# Antibody variants against an Enterococcus FeS cluster biogenesis protein

The target was an FeS cluster biogenesis domain-containing protein from Enterococcus, possibly a single domain of it. Its site combined loops with parts of helices and strands, and the binder was an antibody Fv.

Target sequence: MKLTLTPEAIEKLQTKMQKGDYILLDYEDATGPFVDSAASCQLYPSFRFLFVPGDFDQEKLAVYDHVHETPLGKVYMKSRSEMLLDEDVRVVVEPVYHALQLRSDSGILANNIEVRRINPADYEGKTNTTPGTC

Starting design: VH: QVQLVQSGAEVKKPGASVKVSCKASGYTFTNSYIHWVRQAPGQGLEWMGYILPKLGDTKYAQNFQDRVTMTRDTSISTAYMELSRLRSDDTAVYYCARTGSRFPSHPRLDYWGQGTTVTVSS VL: DIVMSQSPSSLSASVGDRVTITCKSSQSLFNSNYMKNFLAWYQQKPGKSPKLLIYWASSRQSGVPDRFSGSGSGTDFTLTISSLQPEDFATYYCQQTGIGITFGQGTKLEIK

Predicted structure:
């Protein structure tokens, strides 16, 4: 898989990141350290960008086991989530709502991608929520 | 032309299992979700769950979580639904249906199989 | 789980009538990621599989006659048939796709 960011996408993402952040393109499949209970209730998992402070516990990030070099720096992904995507994937800003999208020659792969900077304190001691608690 | 063709009618006894197949043609099988929906005689539609053929990931309705298994064979473009520990109230027509893509932007069920009648009687 | 309630449960009408079927959900169906209400309408004739009519509350599926229209948002939705035809005898279901899939209990439309 090849991951490309448009200049507009780079600019939008840079407004949320800080120097030294890890950059994750996260598939919300209820795995890893950043599981939100509301997202686990969605019919279909979604993609989001997470910026994680560089001093975060790296053992918890082990699930993000594949890296893409980009002008923003290294973008980490769960390698299984890349199987959902196409060979050539672009992060773009759509012209109507200025929302981030993943696109390929197949069309829109993910729409209105959330961008969040992680506060590690919000995830200290957290585990997965109980299934069916929506 | 998109087509979903299901396996034939089944008659089962209580406690048995049934496995219904759904063969897809006219599109790339891994480019959509396959949902399973059933309809008891004279009743409405009841969603059972889905499989994403690209990865094999499933999500089951809570009422079926402990009795249903959904699988696929991408080499023959076929999805399967197996329901175990059958009861008389599992008597229904079972449908497979697809989404228009493997991406969550359009969760509508645009093509449906013809249905498979499963009768559970003692 | 989201509960879907349709009304009426059945109705009779004449060819040419304007028919309205309503669907209420126990929670909002608005999805802010797509700026759409995740509500669909299906038609089912006896012995046949369901047929998609409307998605995103108001978008008509390809091949569906323009006498079928959907409206509403949030929790209250309406399917309208502007000039009823003999082939519109069927049961109609609404469907939500928020945190699972739930169908309404159906509305049986009989033509006089």
């Amino acid at each position: 898989m090849k991951l490309t960011l448009t200049p507009e996408a780079i600019e939008k993402l840079q407004t949320k990141m800080q120097k030294g952040d890890y950059i994750l393109l996260d598939y919300e499949d209820a795995t890893g350290p950043f599981v939100d209970s509301a997202a686990s209730c969605q019919l279909y998992p979604s993609f989001r960008f997470l910026f994680v402070p560089g001093d975060f516990d790296q053992e918890k990030l082990a699930v993000y086991d594949h890296v893409h070099e980009t002008p923003l720096g290294k973008v980490y992904m769960k390698s299984r989530s890349e199987m959902l995507l196409d060979e050539d994937v672009r992060v773009v800003v759509e012209p109507v709502y200025h929302a981030l999208q993943l696109r390929s020659d197949s069309g829109i792969l993910a729409n209105n991608i959330e961008v969040r900077r992680i506060n590690p304190a919000d995830y200290e001691g957290k585990t997965n929520t109980t299934p069916g608690t929506c | 032309q998109v087509q979903l063709v299901q396996s034939g009618a089944e008659v089962k006894k209580p406690g048995a299992s049934v496995k219904v197949s759904c063969k897809a043609s006219g599109y790339t099988f891994t480019n959509s979700y396959i949902h399973w929906v059933r309809q008891a005689p004279g009743q409405g539609l009841e969603w059972m769950g889905y499989i994403l053929p690209k990865l094999g990931d499933t999500k089951y309705a809570q009422n079926f979580q402990d009795r249903v298994t959904m699988t696929r064979d991408t080499s023959i473009s076929t999805a399967y639904m197996e329901l175990s520990r059958l009861r008389s109230d599992d008597t229904a027509v079972y449908y497979c249906a697809r989404t228009g893509s493997r991406f969550p932007s359009h969760p509508r069920l645009d093509y449906w199989g013809q249905g498979t009648t499963v009768t559970v009687s003692s | 789980d989201i509960v879907m309630s349709q009304s009426p449960s059945s109705l009779s009408a004449s060819v040419g009538d304007r028919v309205t079927i309503t669907c209420k959900s126990s929670q909002s169906l608005f999805n802010s990621n797509y700026m759409k209400n995740f509500l669909a309408w299906y038609q089912q004739k006896p012995g046949k599989s369901p047929k998609l009519l409307i998605y995103w509350a108001s978008s008509r599926q390809s091949g569906v006659p323009d006498r079928f229209s959907g409206s509403g948002s949030g929790t209250d939705f309406t399917l309208t048939i502007s000039s009823l035809q003999p082939e519109d005898f069927a049961t109609y279901y609404c469907q939500q796709t928020g945190i699972g899939i739930t169908f309404g209990q159906g509305t049986k439309l009989e033509i006089k």

Numbering is sequential along each chain; antibody residues are marked heavy or light, and unmarked residues belong to the target. The starting design contacted three main patches: the loop carrying L43 and Y44, the helix and loop from R80 to D86, and the stretch from L109 to N112.

All structures and effects were computed, and none was confirmed by experiment. Each trial was built on and compared with the parent sequence, meaning the best design up to that point.

## Heavy L55W

Heavy L55, in CDR-H2, lay against R80, M83 and L84, and its backbone hydrogen-bonded to R80. As a result of the change to tryptophan, much predicted affinity was lost. The variant had no reliable placement on the target, but the indole was probably too bulky to fit beside the helix.

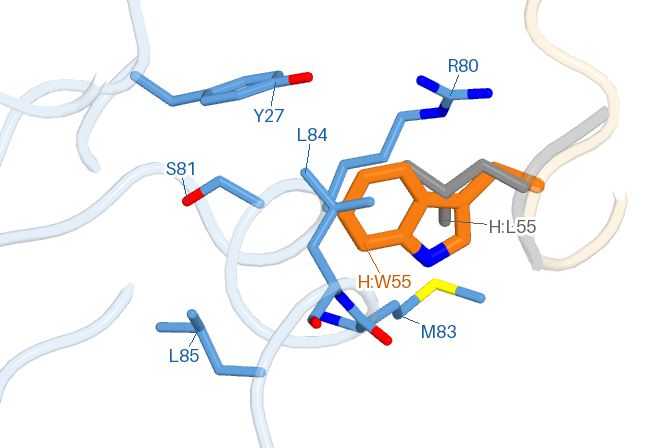
Heavy L55W is laid onto the parent's pose near R80, M83 and L84, with the old side chain gray, the new one orange and target residues blue. The close-ups each come from a single predicted structure, whose polar contacts are dashed; the text counts only contacts that most of the models share.

## Heavy L55I

Isoleucine replaced the same helix-facing leucine, keeping its size but moving the branch toward the backbone. In this variant, predicted recognition of the target was poorer than in the parent sequence. Its contacts were uncertain, though the result suggested that shape mattered as well as hydrophobicity.

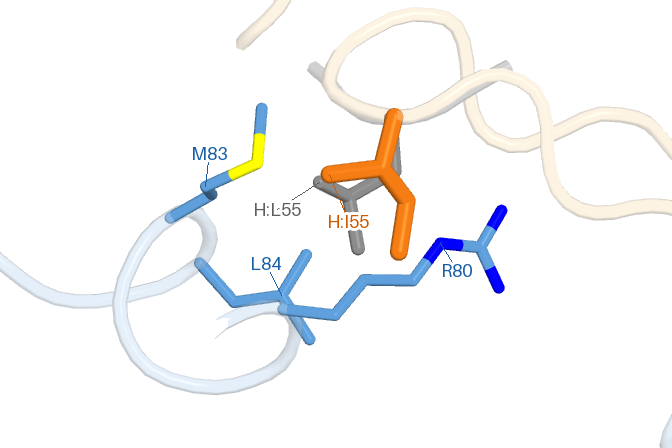
Heavy L55I is shown with R80, M83 and L84.

## Heavy L55V

Valine offered R80, M83 and L84 a shorter side chain than heavy L55 did. In terms of predicted binding, it made the antibody inferior to the parent sequence. No dependable pose emerged. With larger, differently branched and smaller replacements all behind it, leucine appeared to have the most suitable reach and shape, and it stayed.

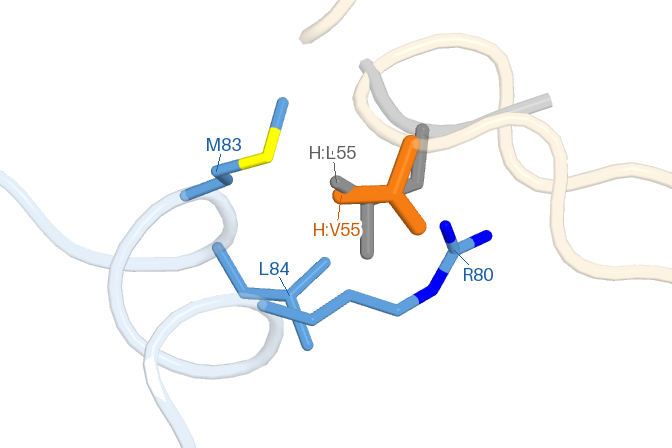
Heavy L55V is shown beside R80, M83 and L84.

## Heavy L52Y

Heavy L52, also in CDR-H2, rested on L84 and was changed to tyrosine. The call on predicted binding: far worse. The complex could not be modelled with confidence; a longer, rigid ring with a polar tip may have disrupted a close fit between two leucines.

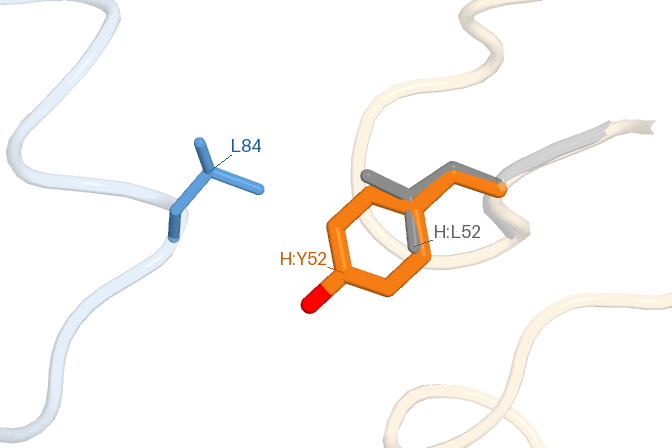
Heavy L52Y is laid onto the parent's pose next to L84.

## Light G98F

This trial examined phenylalanine in place of light G98, a CDR-L3 residue that only grazed Q42 and L43. Predicted binding was diminished by it. The new contacts were unresolved, but the space beside this target loop may not have accommodated a rigid aromatic ring.

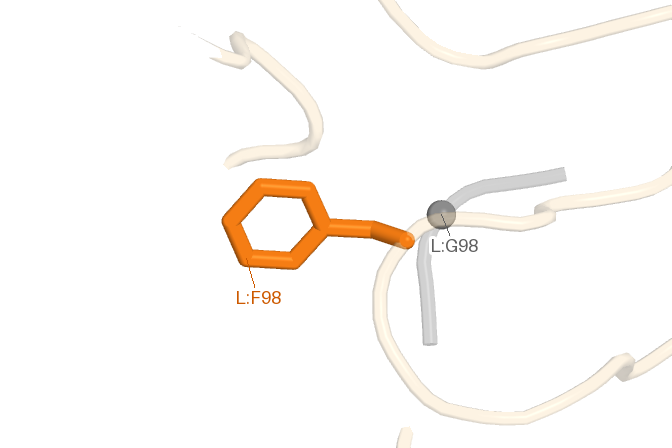
Light G98F is shown with no target residue near enough to draw.

## Heavy R102M + light Y34Q

Heavy R102, in CDR-H3, formed a salt bridge with D86 and a hydrogen bond to the L84 backbone, while light Y34, in CDR-L1, leaned on N111. For predicted binding, changing them to methionine and glutamine was harmful. The binding geometry was uncertain. Methionine cannot reproduce arginine's charge pairing and glutamine lacks an aromatic face, so either change could have been responsible.

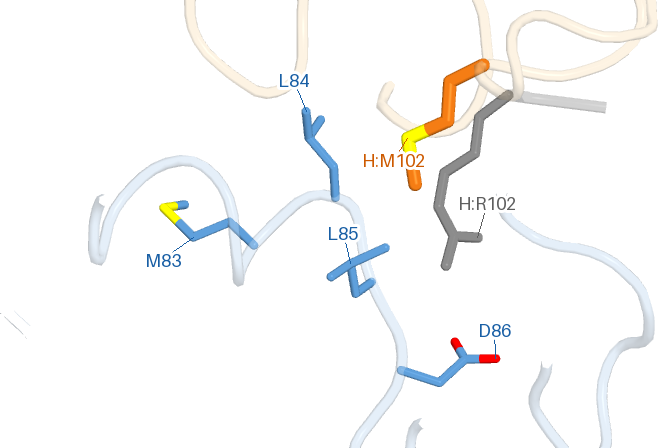
Heavy R102M is shown with M83, L84, L85 and D86.

## Light G98L + light I101A

In CDR-L3, leucine replaced light G98, which skimmed Q42 and L43, and alanine replaced light I101, which packed against L43. As a result, predicted affinity was gained, and the variant became the parent sequence.

Light L98 made a backbone-to-backbone hydrogen bond with L43, whereas light A101 scarcely reached that residue. Leucine, more flexible than phenylalanine, may have settled the loop in a favorable position, although this trial alone could not separate the two changes.

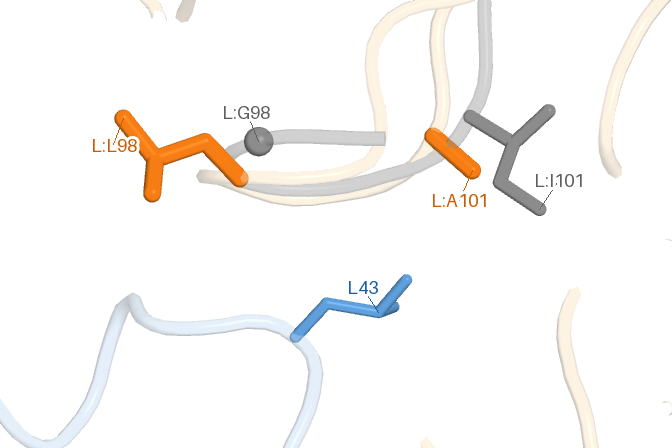
Light G98L + light I101A is shown with L43.

## Light N33S

Light N33, in CDR-L1, hydrogen-bonded to S46 and, through its own backbone, to N111. In the serine variant, predicted recognition was about equal to that of the parent sequence, which was kept. The serine's backbone bonded to N112, and heavy R102 gained packing against L84. These contacts plausibly offset those given up.

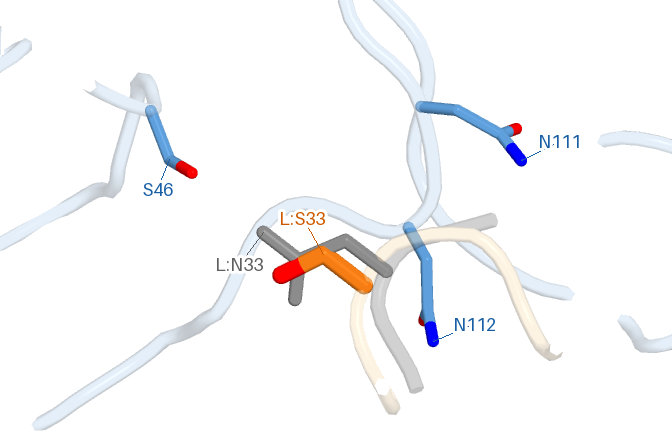
Light N33S is shown with S46, N111 and N112.

## Light Y34V

Light Y34, which lay against N111, was changed to valine. In terms of predicted binding, this made the antibody far inferior to the parent sequence. No trustworthy pose was obtained. Valine probably could not supply the reach and broad face of the ring, a reading also compatible with the earlier pair that placed glutamine here.

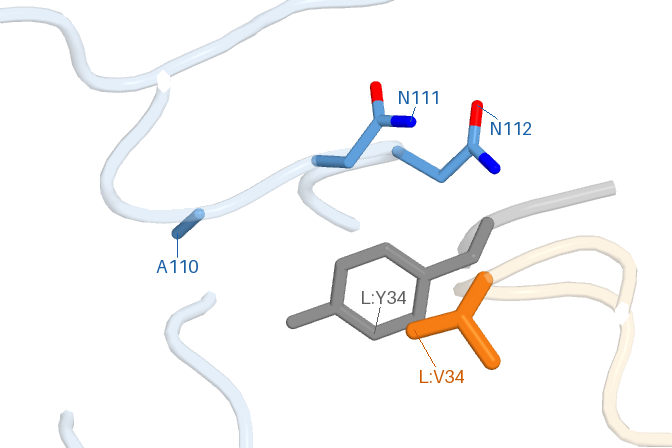
Light Y34V is shown with A110, N111 and N112.

## Heavy D57N + light N33Y

Asparagine replaced heavy D57, the CDR-H2 salt-bridge partner of R80, and tyrosine replaced light N33, which bonded to S46 and N111. The call on modelled binding: worse.

Heavy N57 kept only marginal contact with R80. Light Y33 spread over S46, N112, I113 and E114 and hydrogen-bonded to the backbones of F47 and E114. Loss of the charge pair may have outweighed this broader contact, but the tyrosine could also have carried a cost.

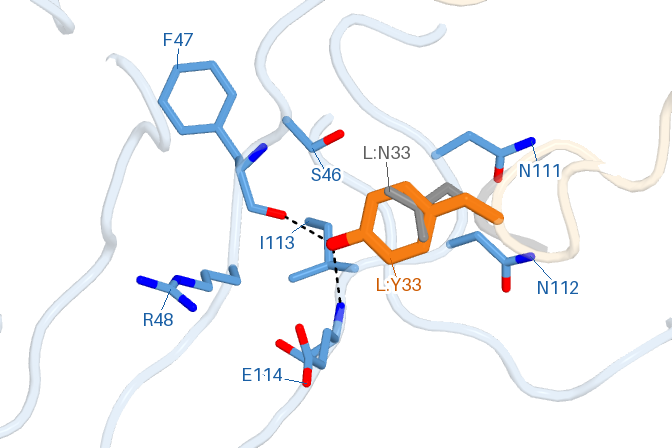
Light N33Y is shown with target residues including S46, F47, N112, I113 and E114.

## Heavy T99V

Here valine was examined in place of heavy T99, a CDR-H3 residue at the fringe of Y44. Predicted binding was enhanced, and the change was carried forward.

The valine also hardly touched Y44, but heavy F103 gained packing against L84 and L85. Exchanging a hydroxyl for a methyl preserves shape while removing polarity, so the benefit was probably indirect, arising from how CDR-H3 presented its other side chains.

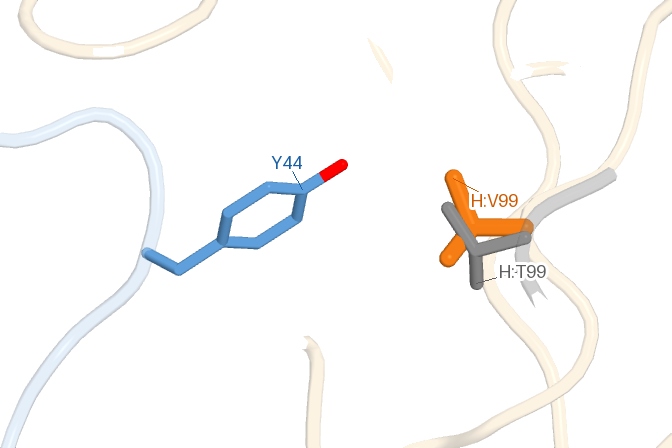
Heavy T99V is shown with Y44.

## Light A101I

Light A101, in faint contact with L43, was returned to the starting isoleucine. For predicted binding, the change was beneficial, and it entered the parent sequence.

Light I101 and heavy P107 now packed against L43, and light N33 against N112. The light S32 backbone bond to N112, the light T97 contact with L43 and the light L98 backbone bond with L43 all disappeared. Fuller hydrophobic enclosure of L43 apparently outweighed these losses. This also suggested that the earlier paired gain came from light G98L, although heavy T99V had been added in between.

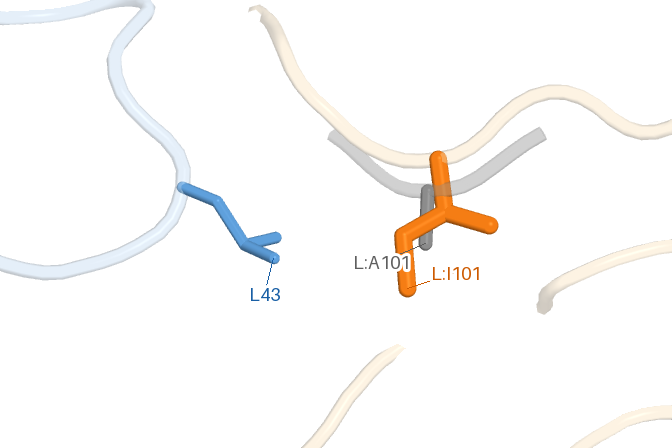
Light A101I is shown with L43.

## Heavy S101L

Heavy S101, in CDR-H3, had no persistent contact with the target. As a result of its change to leucine, predicted affinity was lost. The leucine found no steady partner either, and packing was lost between heavy K59 and L43, heavy R102 and L84, and heavy F103 and L85. The added bulk may have shifted the loop and the interface around it.

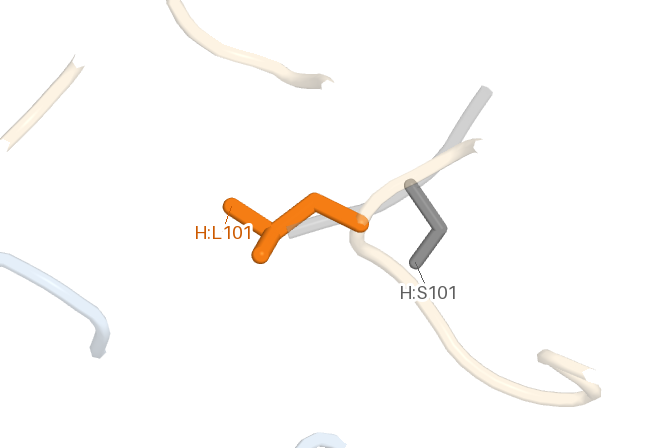
Heavy S101L is shown with no target residue within drawing range.

## Light I99V

Light I99, in CDR-L3, sat against C134 in the parent sequence and was shortened to valine. In this variant, computed recognition was essentially unchanged, and isoleucine was retained. Valine preserved the C134 contact, so the extra carbon seemed to contribute little.

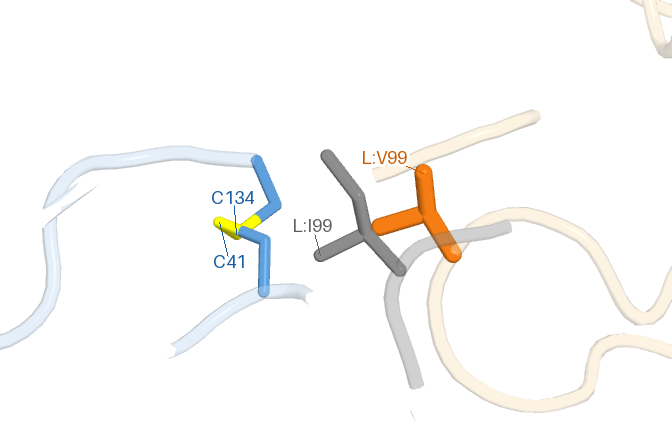
Light I99V is shown with C41 and C134.

## Heavy Y33W

Heavy Y33, in CDR-H1, packed against Y44 and was enlarged to tryptophan. In terms of expected binding, this left the antibody inferior to the parent sequence. The indole reached both Y44 and P45, but heavy K59 no longer packed against L43, heavy R102 against L84, or light N33 against N112. Making room for the larger ring likely loosened the fit elsewhere.

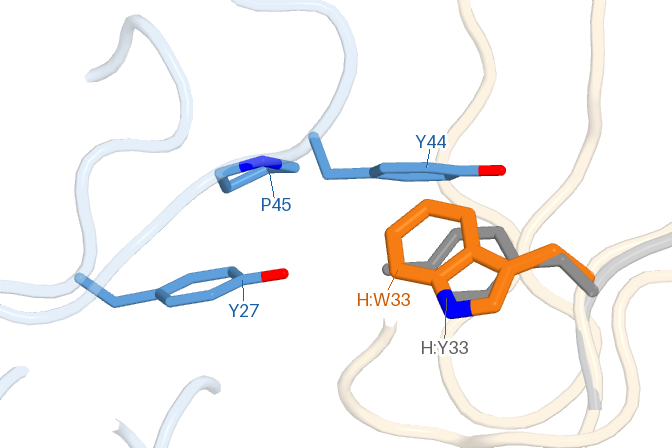
Heavy Y33W is shown with Y27, Y44 and P45.

## Heavy F103G + light N33Y

Glycine replaced heavy F103, which covered L84, L85 and L109. Tyrosine replaced light N33, which bonded to the N111 backbone and touched N112. The call on predicted binding: far worse.

The variant could not be placed reliably. Removing the ring from a cluster of leucines was a plausible cause, but light N33Y was never tried alone and both pairs containing it fell behind.

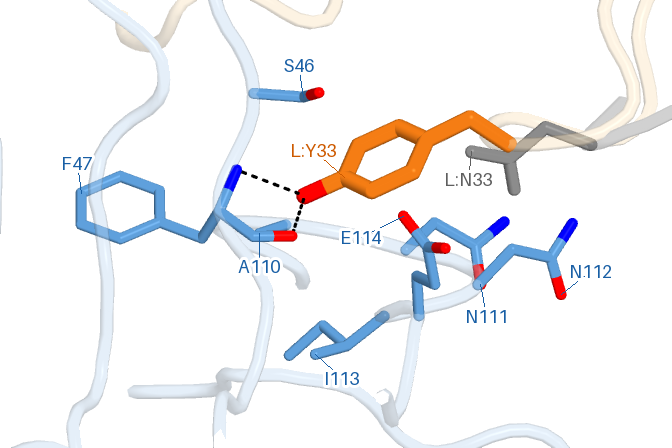
Light N33Y is shown with target residues including S46, F47, N111 and N112.

## Heavy K59G

This trial examined glycine in place of heavy K59, a CDR-H2 residue that hydrogen-bonded to the backbones of S40 and Q42 and lay along L43. Predicted binding was greatly diminished. The pose was indeterminate, but the loss probably reflected lysine's double role: its amine can bond to backbone carbonyls while its hydrocarbon stem covers a nonpolar neighbor.

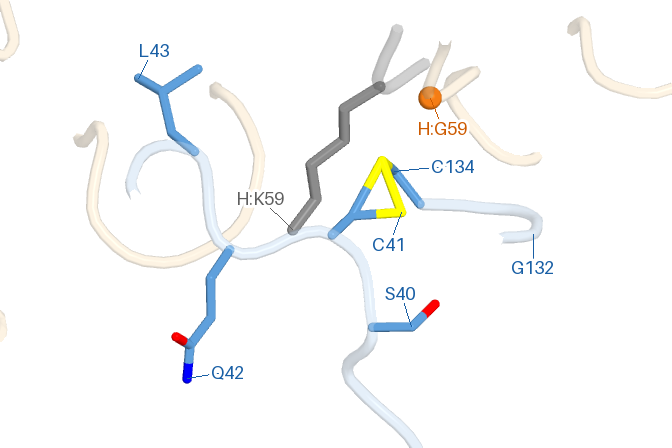
Heavy K59G is shown with target residues including S40, C41, Q42 and L43.

## Heavy T99V + light G98L: the final design

The best design overall differed from the start only by heavy T99V + light G98L. Its predicted binding was far better than that of the start, and its interface was modelled with confidence.

Final design: VH: QVQLVQSGAEVKKPGASVKVSCKASGYTFTNSYIHWVRQAPGQGLEWMGYILPKLGDTKYAQNFQDRVTMTRDTSISTAYMELSRLRSDDTAVYYCARVGSRFPSHPRLDYWGQGTTVTVSS VL: DIVMSQSPSSLSASVGDRVTITCKSSQSLFNSNYMKNFLAWYQQKPGKSPKLLIYWASSRQSGVPDRFSGSGSGTDFTLTISSLQPEDFATYYCQQTLIGITFGQGTKLEIK

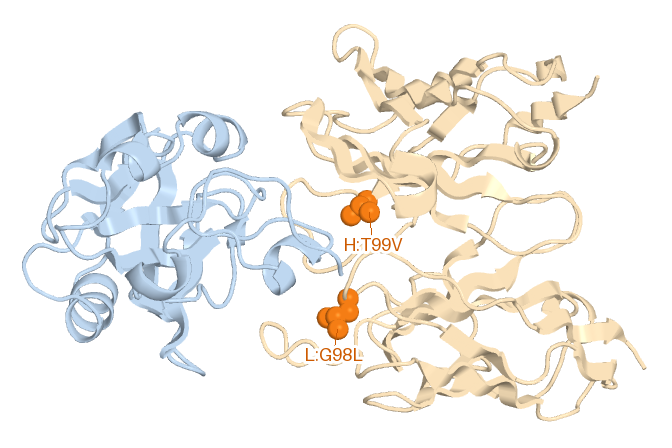
The final complex is shown with the target pale blue, the antibody pale orange, and heavy V99 and light L98 as orange spheres.

## What the predictions favored

At L43 and Y44, the predictions favored a close-fitting, largely hydrophobic enclosure, with isoleucine over alanine at light 101, tyrosine over tryptophan at heavy 33, and lysine at heavy 59 to reach the target backbone. Heavy H35, W47, Y50, P104 and P107 completed this enclosure but were not varied. At its edge, valine at heavy 99 and probably leucine at light 98 helped, apparently by positioning their loops.

From R80 to D86, the favored design combined leucines at heavy 52 and 55 against the helix with phenylalanine at heavy 103 across L84, L85 and L109. Complementary charges flanked them, heavy D57 facing R80 and heavy R102 facing D86, although these charges and the phenylalanine were altered only in paired trials. At N111, tyrosine was preferred at light 34, while light 33 tolerated serine and, near C134, light 99 tolerated valine.

The predictions argued against larger aromatic residues at heavy 33, 52 and 55 or light 98, β-branched residues at heavy 55, leucine at heavy 101, and shortening heavy K59 or light Y34. Extra contacts at one position did not ensure better predicted binding; the fit across all three patches appeared to matter more.